# Nanobody variants against a DUF4286 family protein

The starting design was a nanobody (VHH) that sat along a helix of its target, a DUF4286 family protein from Alphaproteobacteria, with its CDR3 loop reaching onto the neighbouring strands. All structures and binding effects described here came from computation, and none was measured.

Target sequence: MKYARVINIELKSSQDLEIFYKKWEKWLPENMPKAVSRTLVRTSPNSTLMMAVYESEEIAESAREVVQKFFDLASEHMHDVVELHGEVMLD

Starting nanobody sequence: QLQLVESGGGLVQAGGSLRLSCTASGSTYSMGWFRQGPGKEREFVASIFVRSGSTYYVDSVKGRFTISRDNAKNTLYLQMNSLKSEDTAVYYCAARRDPYDWLYDHWGKGTRVTVSS

Folding the sequences together gives this model.
């Protein structure tokens, strides 16, 4: 069953968001497990919504530690994170 | 309430070595070292994940610093070799207690490292 994770990320400022994005762009191809889809949406000057669909919950859970690693590397730019997840019911 | 206590900071000459320690009062999912140099934002140095044993380093310290953990003592270490003046900072220990936490939610008070040339 495909599995989705949606993470709302508040950055400290719009400048921090741009630095965060540049770090993510360079880090992502080398580190993240393959996703069915992955989208990063800018929802305000200093907020993003990171959306990913994985082939299974097991793959999504294996990605958790890798995302946490990225948040470690980018933590000085970040203010807060709120996350939702679940099975994909329609795609 | 999880508490983190750092120790081992001090004054050291460039090229020297220093080992930092951080004792956690309870179990943790992951731990890391951050540092704040004069006039700079706090930046990531290294992290370790307790279950997987995975470690990660900022590029500027790769090959010079080694993060490790004594799981029985809940103690985190940072071995710092080939120190440079740019490593001068207050070093902070941080922890995730819950595996579902995306950010570090527990921080130590820091230990000062000064590298003289």
């Amino acid at each position: 069953m495909k599995y989705a994770r949606v993470i709302n990320i508040e950055l400290k400022s719009s400048q921090d968001l741009e630095i965060f994005y540049k770090k993510w762009e360079k880090w992502l191809p080398e580190n993240m497990p393959k996703a069915v889809s992955r989208t990063l949406v800018r929802t305000s000057p200093n907020s993003t919504l990171m959306m990913a669909v994985y082939e299974s919950e097991e793959i999504a859970e294996s990605a958790r530690e890798v995302v946490q690693k990225f948040f470690d590397l980018a933590s000085e730019h970040m203010h807060d994170v709120v996350e939702l997840h679940g099975e994909v019911m329609l795609d | 309430q999880l508490q983190l206590v750092e120790s081992g900071g001090g004054l050291v000459q460039a090229g020297g070595s220093l080992r930092l320690s951080c004792t956690a009062s309870g179990s943790t999912y992951s731990m890391g070292w951050f540092r704040q140099g004069p006039g700079k934002e706090r930046e990531f140095v290294a992290s370790i994940f307790v279950r997987s044993g995975s470690t990660y380093y900022v590029d500027s310290v790769k090959g010079r610093f080694t993060i490790s953990r004594d799981n029985a003592k809940n103690t985190l270490y940072l071995q710092m070799n080939s120190l440079k003046s740019e490593d001068t900072a207050v070093y902070y220990c941080a922890a995730r207690r819950d595996p579902y936490d995306w950010l570090y939610d527990h921080w130590g008070k820091g230990t000062r490292v000064t590298v003289s040339s």

Numbering is sequential along each chain, with no antibody scheme applied. Binder W102 and L103 lay between helix and strands, around target F71 and V81. On the helix, binder Y29, R96 and the backbone of P99 and D101 hydrogen-bonded to target Q68, while binder F44, S47, R96 and Y104 surrounded target D72. Binder F49 and S52 met target E65.

Trial 1. Y100→P + Y104→N replaced two binder tyrosines: Y100 had rested against target R64, and Y104 had lain against target D72 and hydrogen-bonded to it. For this pair, the model expected binding to fall sharply from the starting level. The variant could not be placed reliably on the target. Proline may have distorted the loop, or asparagine may have been a poor substitute at 104, but the two effects were not separated.

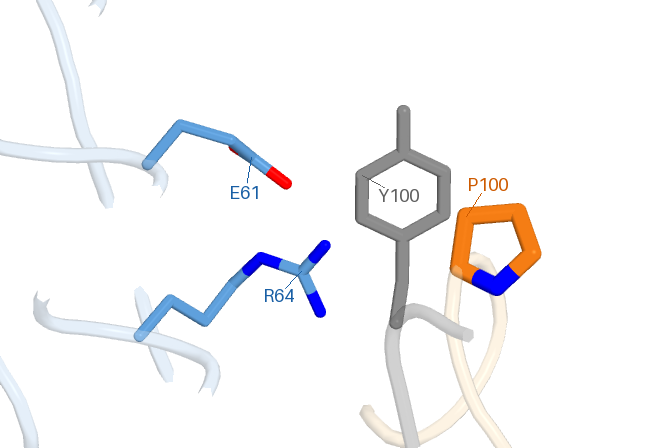
Y100→P is shown near target E61 and R64, with the old side chain gray, the new one orange and target residues blue. Throughout, dashed lines are the polar contacts of just the one model drawn; only those that persist from model to model count as bonds in the text.

Trial 2. L103→Q altered a leucine that touched target F71, M78, D80 and V81. With this mutation, recognition of the target was predicted to continue essentially unaltered, and the start remained the running best. Glutamine kept only the V81 contact and added a hydrogen bond to that residue's backbone, while binder F34 left target S75. The new bond may have offset the lost packing.

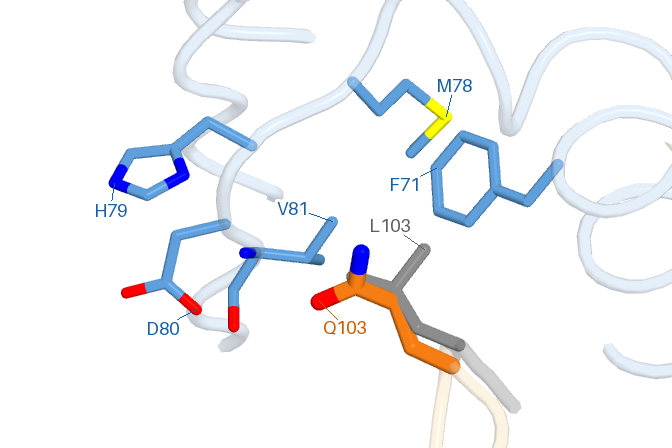
L103→Q is shown with target F71, M78, H79, D80 and V81.

Trial 3. W102→N exchanged the tryptophan nestled among target R5, I7, R64, V67, Q68, F71, V81 and E83. According to the structural model, it greatly decreased binding. No dependable binding pose emerged. Asparagine was probably too small and polar to fill this partly hydrophobic pocket.

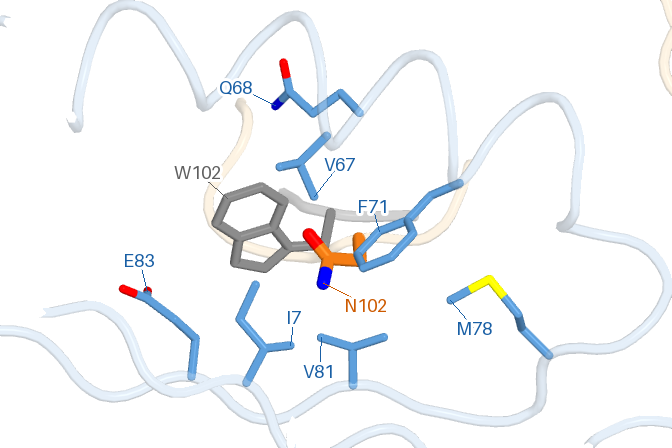
W102→N is overlaid on the starting pose, among target residues including I7, V67, F71 and V81.

Trial 4. R96→Q replaced an arginine that formed a salt bridge with target D72, lay against target Q68 and hydrogen-bonded to its backbone. The variant was predicted to be a far worse binder than the running best. Its position on the target was uncertain. Glutamine can donate hydrogen bonds, but presumably lacked the charge and reach needed here.

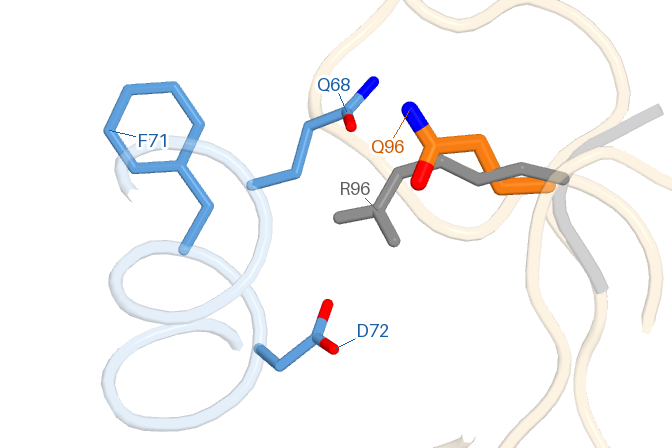
R96→Q is overlaid on the starting pose beside target Q68, F71 and D72.

Trial 5. R96→Y put an aromatic ring in place of the same link to target Q68 and D72. The model expected binding to drop steeply. Again there was no trustworthy pose. Taken with the glutamine result, this suggested that neither bulk nor a neutral polar group could stand in for arginine's long, positively charged side chain.

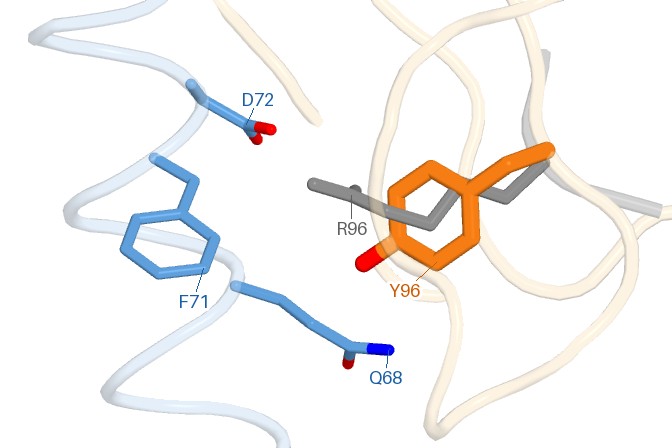
R96→Y is superimposed on the starting pose with target Q68, F71 and D72.

Trial 6. Y104→G removed the side chain that covered and hydrogen-bonded to target D72. Recognition of the target was predicted to deteriorate severely, so the start still stood. The model found no convincing arrangement of the complex. Glycine may have left a gap or loosened the end of CDR3.

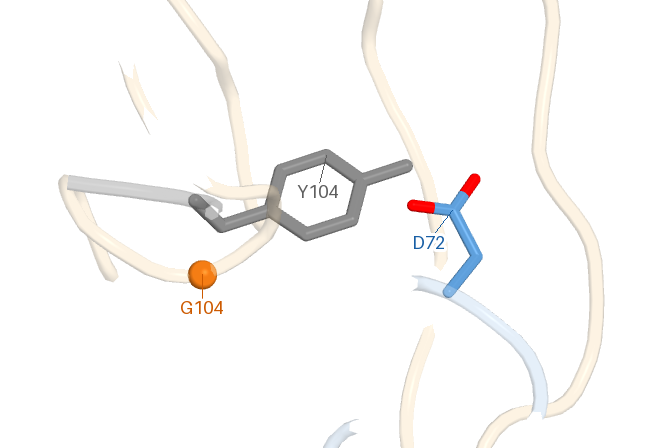
Y104→G is overlaid on the starting pose next to target D72.

Trial 7. R51→D + Y104→M changed an arginine with no lasting target contact and the tyrosine bonded to target D72. According to the structural model, the pair increased binding, and it became the running best. D51 made no stable contact either, and M104 only grazed D72. Binder S47 lost its hydrogen bond to D72, and binder F34 and L103 parted from target S75 and D80, respectively. These contacts did not explain the gain, and neither mutation could be credited alone, but the tyrosine's hydrogen bond appeared dispensable in this combination.

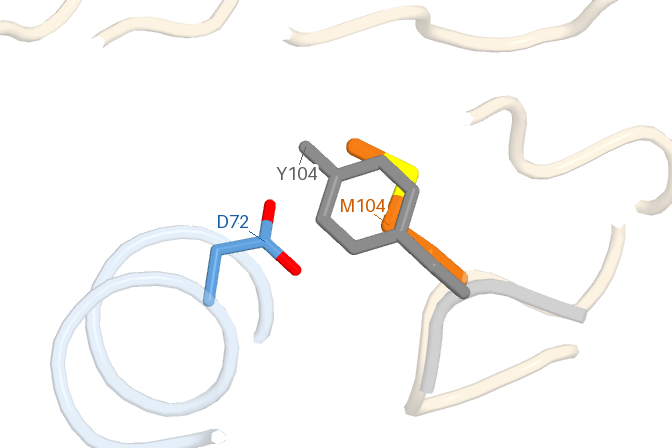
Y104→M is shown beside target D72.

Trial 8. Y100→L swapped the ring resting on target R64 for a branched aliphatic side chain. The variant was predicted to be about as good a binder as the running best and was not kept. Leucine scarcely reached R64, while binder Y29 regained a hydrogen bond to target Q68 and binder L103 regained contact with target F71. The ring's packing seemed to contribute little.

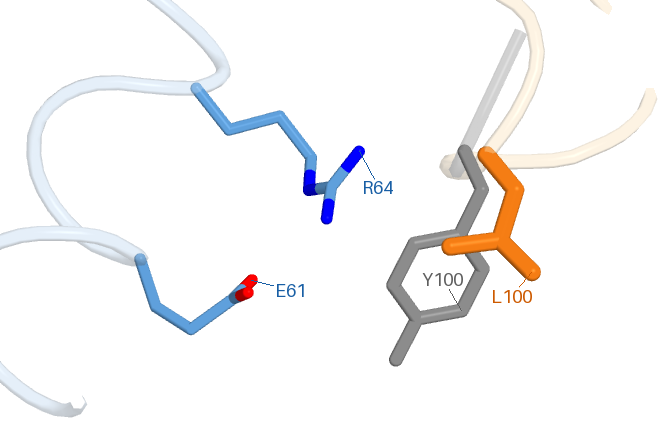
Y100→L is shown with target E61 and R64.

Trial 9. D98→S changed a CDR3 aspartate that had no persistent contact with the target. The model expected binding to rise, and the mutation joined the running best. Serine also formed no lasting contact, but binder Y29 and R96 recovered hydrogen bonds to target Q68, and binder F34 settled against target D72. The benefit was probably indirect, perhaps because removing a nearby negative charge freed R96 to face the target.

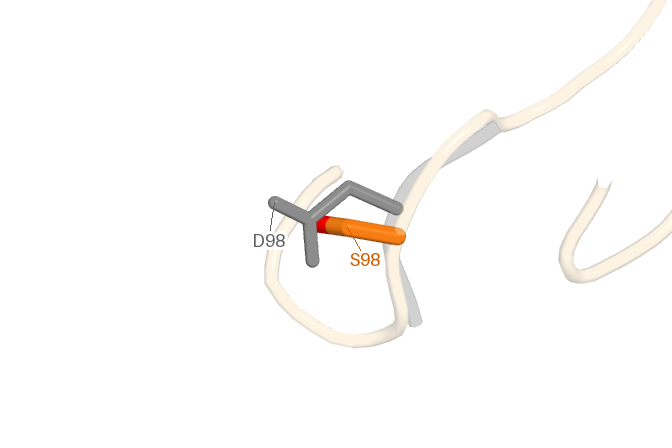
D98→S is shown with no target residue near enough to be drawn.

Trial 10. Y29→W enlarged an aromatic residue that hydrogen-bonded to target Q68. Recognition was predicted to stay much the same, and tyrosine was retained. Tryptophan preserved the bond to Q68 and also leaned on target E65. Either ring could apparently supply the hydrogen bond, and the extra surface brought no clear benefit.

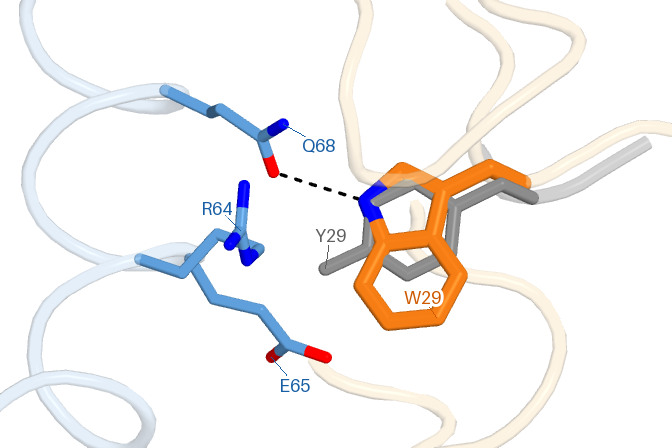
Y29→W is shown with target R64, E65 and Q68.

Trial 11. P99→A replaced a proline whose backbone hydrogen-bonded to target R64 and Q68. According to the structural model, binding was largely unaffected, and the running best stood. Alanine made the same bonds, probably because main-chain interactions here did not depend on the proline ring.

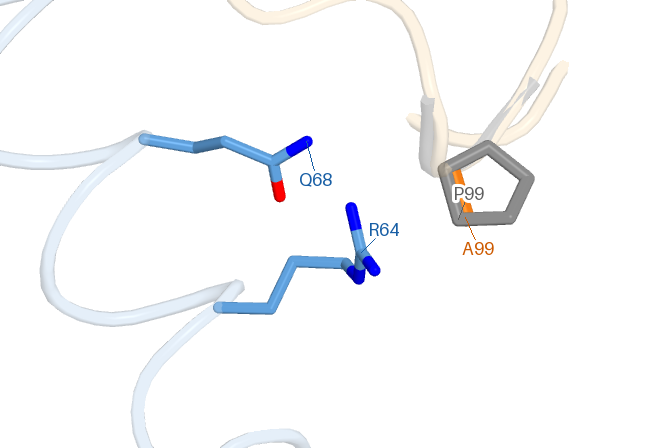
P99→A is shown with target R64 and Q68.

Trial 12. F49→K + S52→K replaced a phenylalanine lying across target E65, Q68 and K69 and a serine hydrogen-bonded to E65. The variant was predicted to be a much worse binder than the running best. K49 touched E65 and formed a salt bridge with it, but K52 found no stable partner. Hydrogen bonds from binder Y29 and R96 to target Q68, and from binder S54 to target K69, disappeared. The salt bridge apparently could not repay these losses, though the blame could not be divided between the lysines.

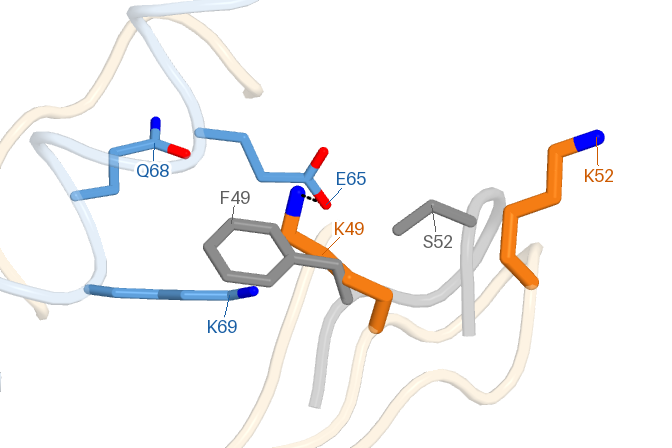
F49→K + S52→K is shown with target E65, Q68 and K69.

Trial 13. F49→D changed only the ring that spanned target E65, Q68 and K69. The model expected a large fall in binding. Aspartate formed a salt bridge with K69, but the packing was gone, as were the hydrogen bonds from binder Y29, S52 and S54. The ring likely both covered the helix and held neighbouring polar groups in position.

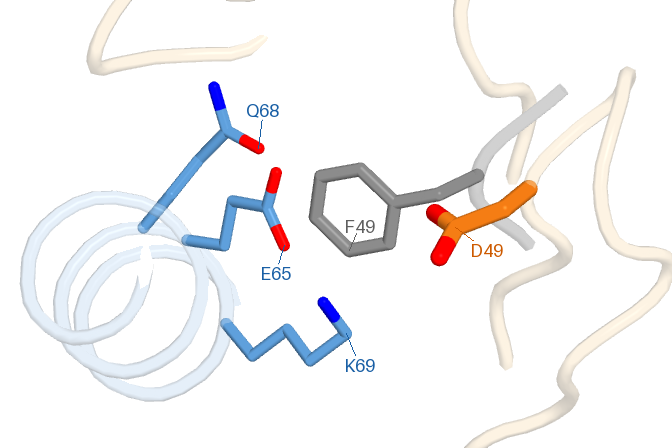
F49→D is shown beside target E65, Q68 and K69.

Trial 14. S47→Y enlarged a serine that by then only brushed target D72. Recognition was predicted to deteriorate badly, and serine stayed. Tyrosine lay against target K69 with no contacts lost elsewhere, so the contacts offered little explanation. The bulky ring may have crowded the interface.

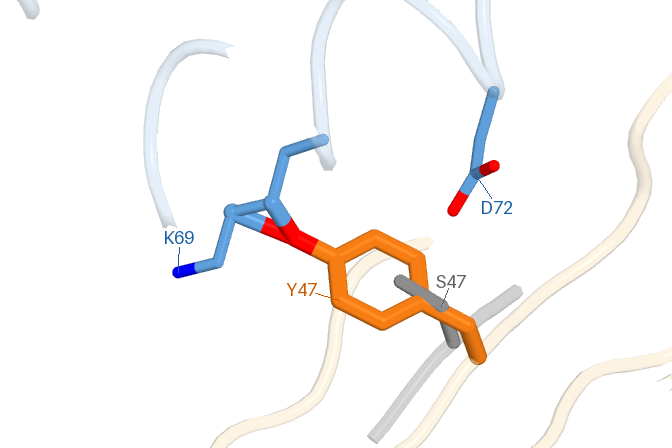
S47→Y is shown with target K69 and D72.

Trial 15. W102→Y put a smaller aromatic residue in the pocket between the target's helix and strands. According to the structural model, binding was about unchanged, and tryptophan was kept. Tyrosine touched target I7, R64, V67, Q68, F71 and E83, gave up V81, and hydrogen-bonded to R5 and R64. Binder Y100 also reached target H85. The contrast with asparagine suggested that the pocket needed a large ring, though not necessarily an indole.

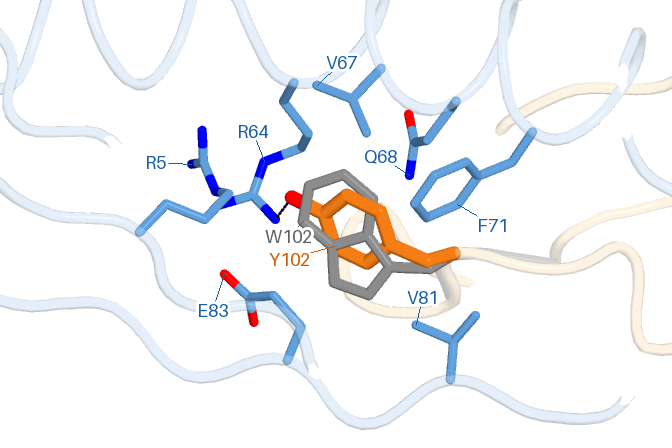
W102→Y is shown among target R5, R64, V67, Q68, F71, V81 and E83.

Trial 16. Y100→G removed the side chain resting on target R64. The variant was predicted to be a better binder than the running best and replaced it. Glycine hardly touched R64, but binder P99 now lay against that arginine. Since leucine had made little difference, glycine's small size or backbone freedom may have let the loop settle closer.

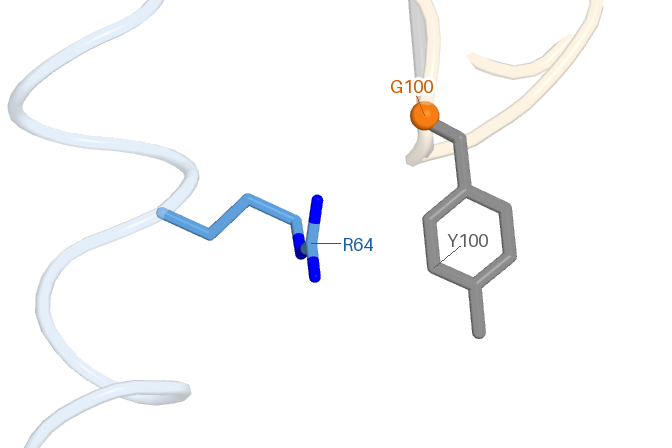
Y100→G is shown next to target R64.

The best design overall carried R51→D + D98→S + Y100→G + Y104→M. It was predicted to bind far better than the start, and its interface was modelled with confidence.

Final nanobody sequence: QLQLVESGGGLVQAGGSLRLSCTASGSTYSMGWFRQGPGKEREFVASIFVDSGSTYYVDSVKGRFTISRDNAKNTLYLQMNSLKSEDTAVYYCAARRSPGDWLMDHWGKGTRVTVSS

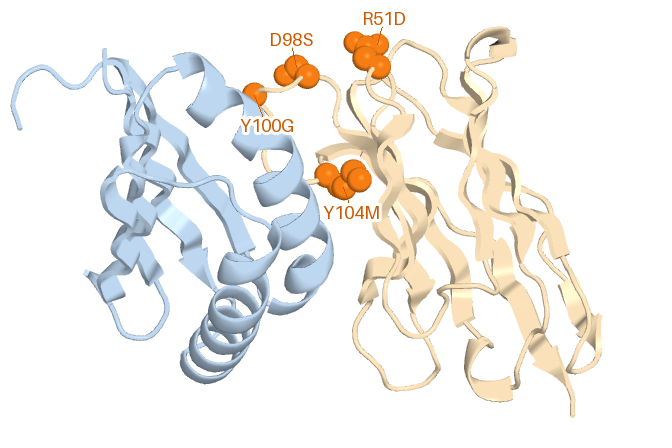
The whole final complex is shown with the target pale blue, the binder pale orange and the side chains that differ from the start as orange spheres.

Against this target, the predictions favored a large aromatic residue, tryptophan or tyrosine, at binder position 102, arginine at 96 to link target Q68 and D72, and phenylalanine at 49 across the helix. Hydrogen bonds surrounded these anchors: binder S52 to target E65, binder S54 to target K69, and the CDR3 backbone and a tyrosine or tryptophan at 29 to target Q68. Binder position 103 accepted leucine or glutamine, and 99 accepted proline or alanine.

The predictions also favored serine at 98, glycine at 100, and aspartate at 51 together with methionine at 104, all with little or no direct target contact. They disfavored a small polar residue at 102, neutral replacements at 96, a bulky ring at 47, glycine at 104, proline at 100 paired with asparagine at 104, and trading the packing around 49 for a salt bridge.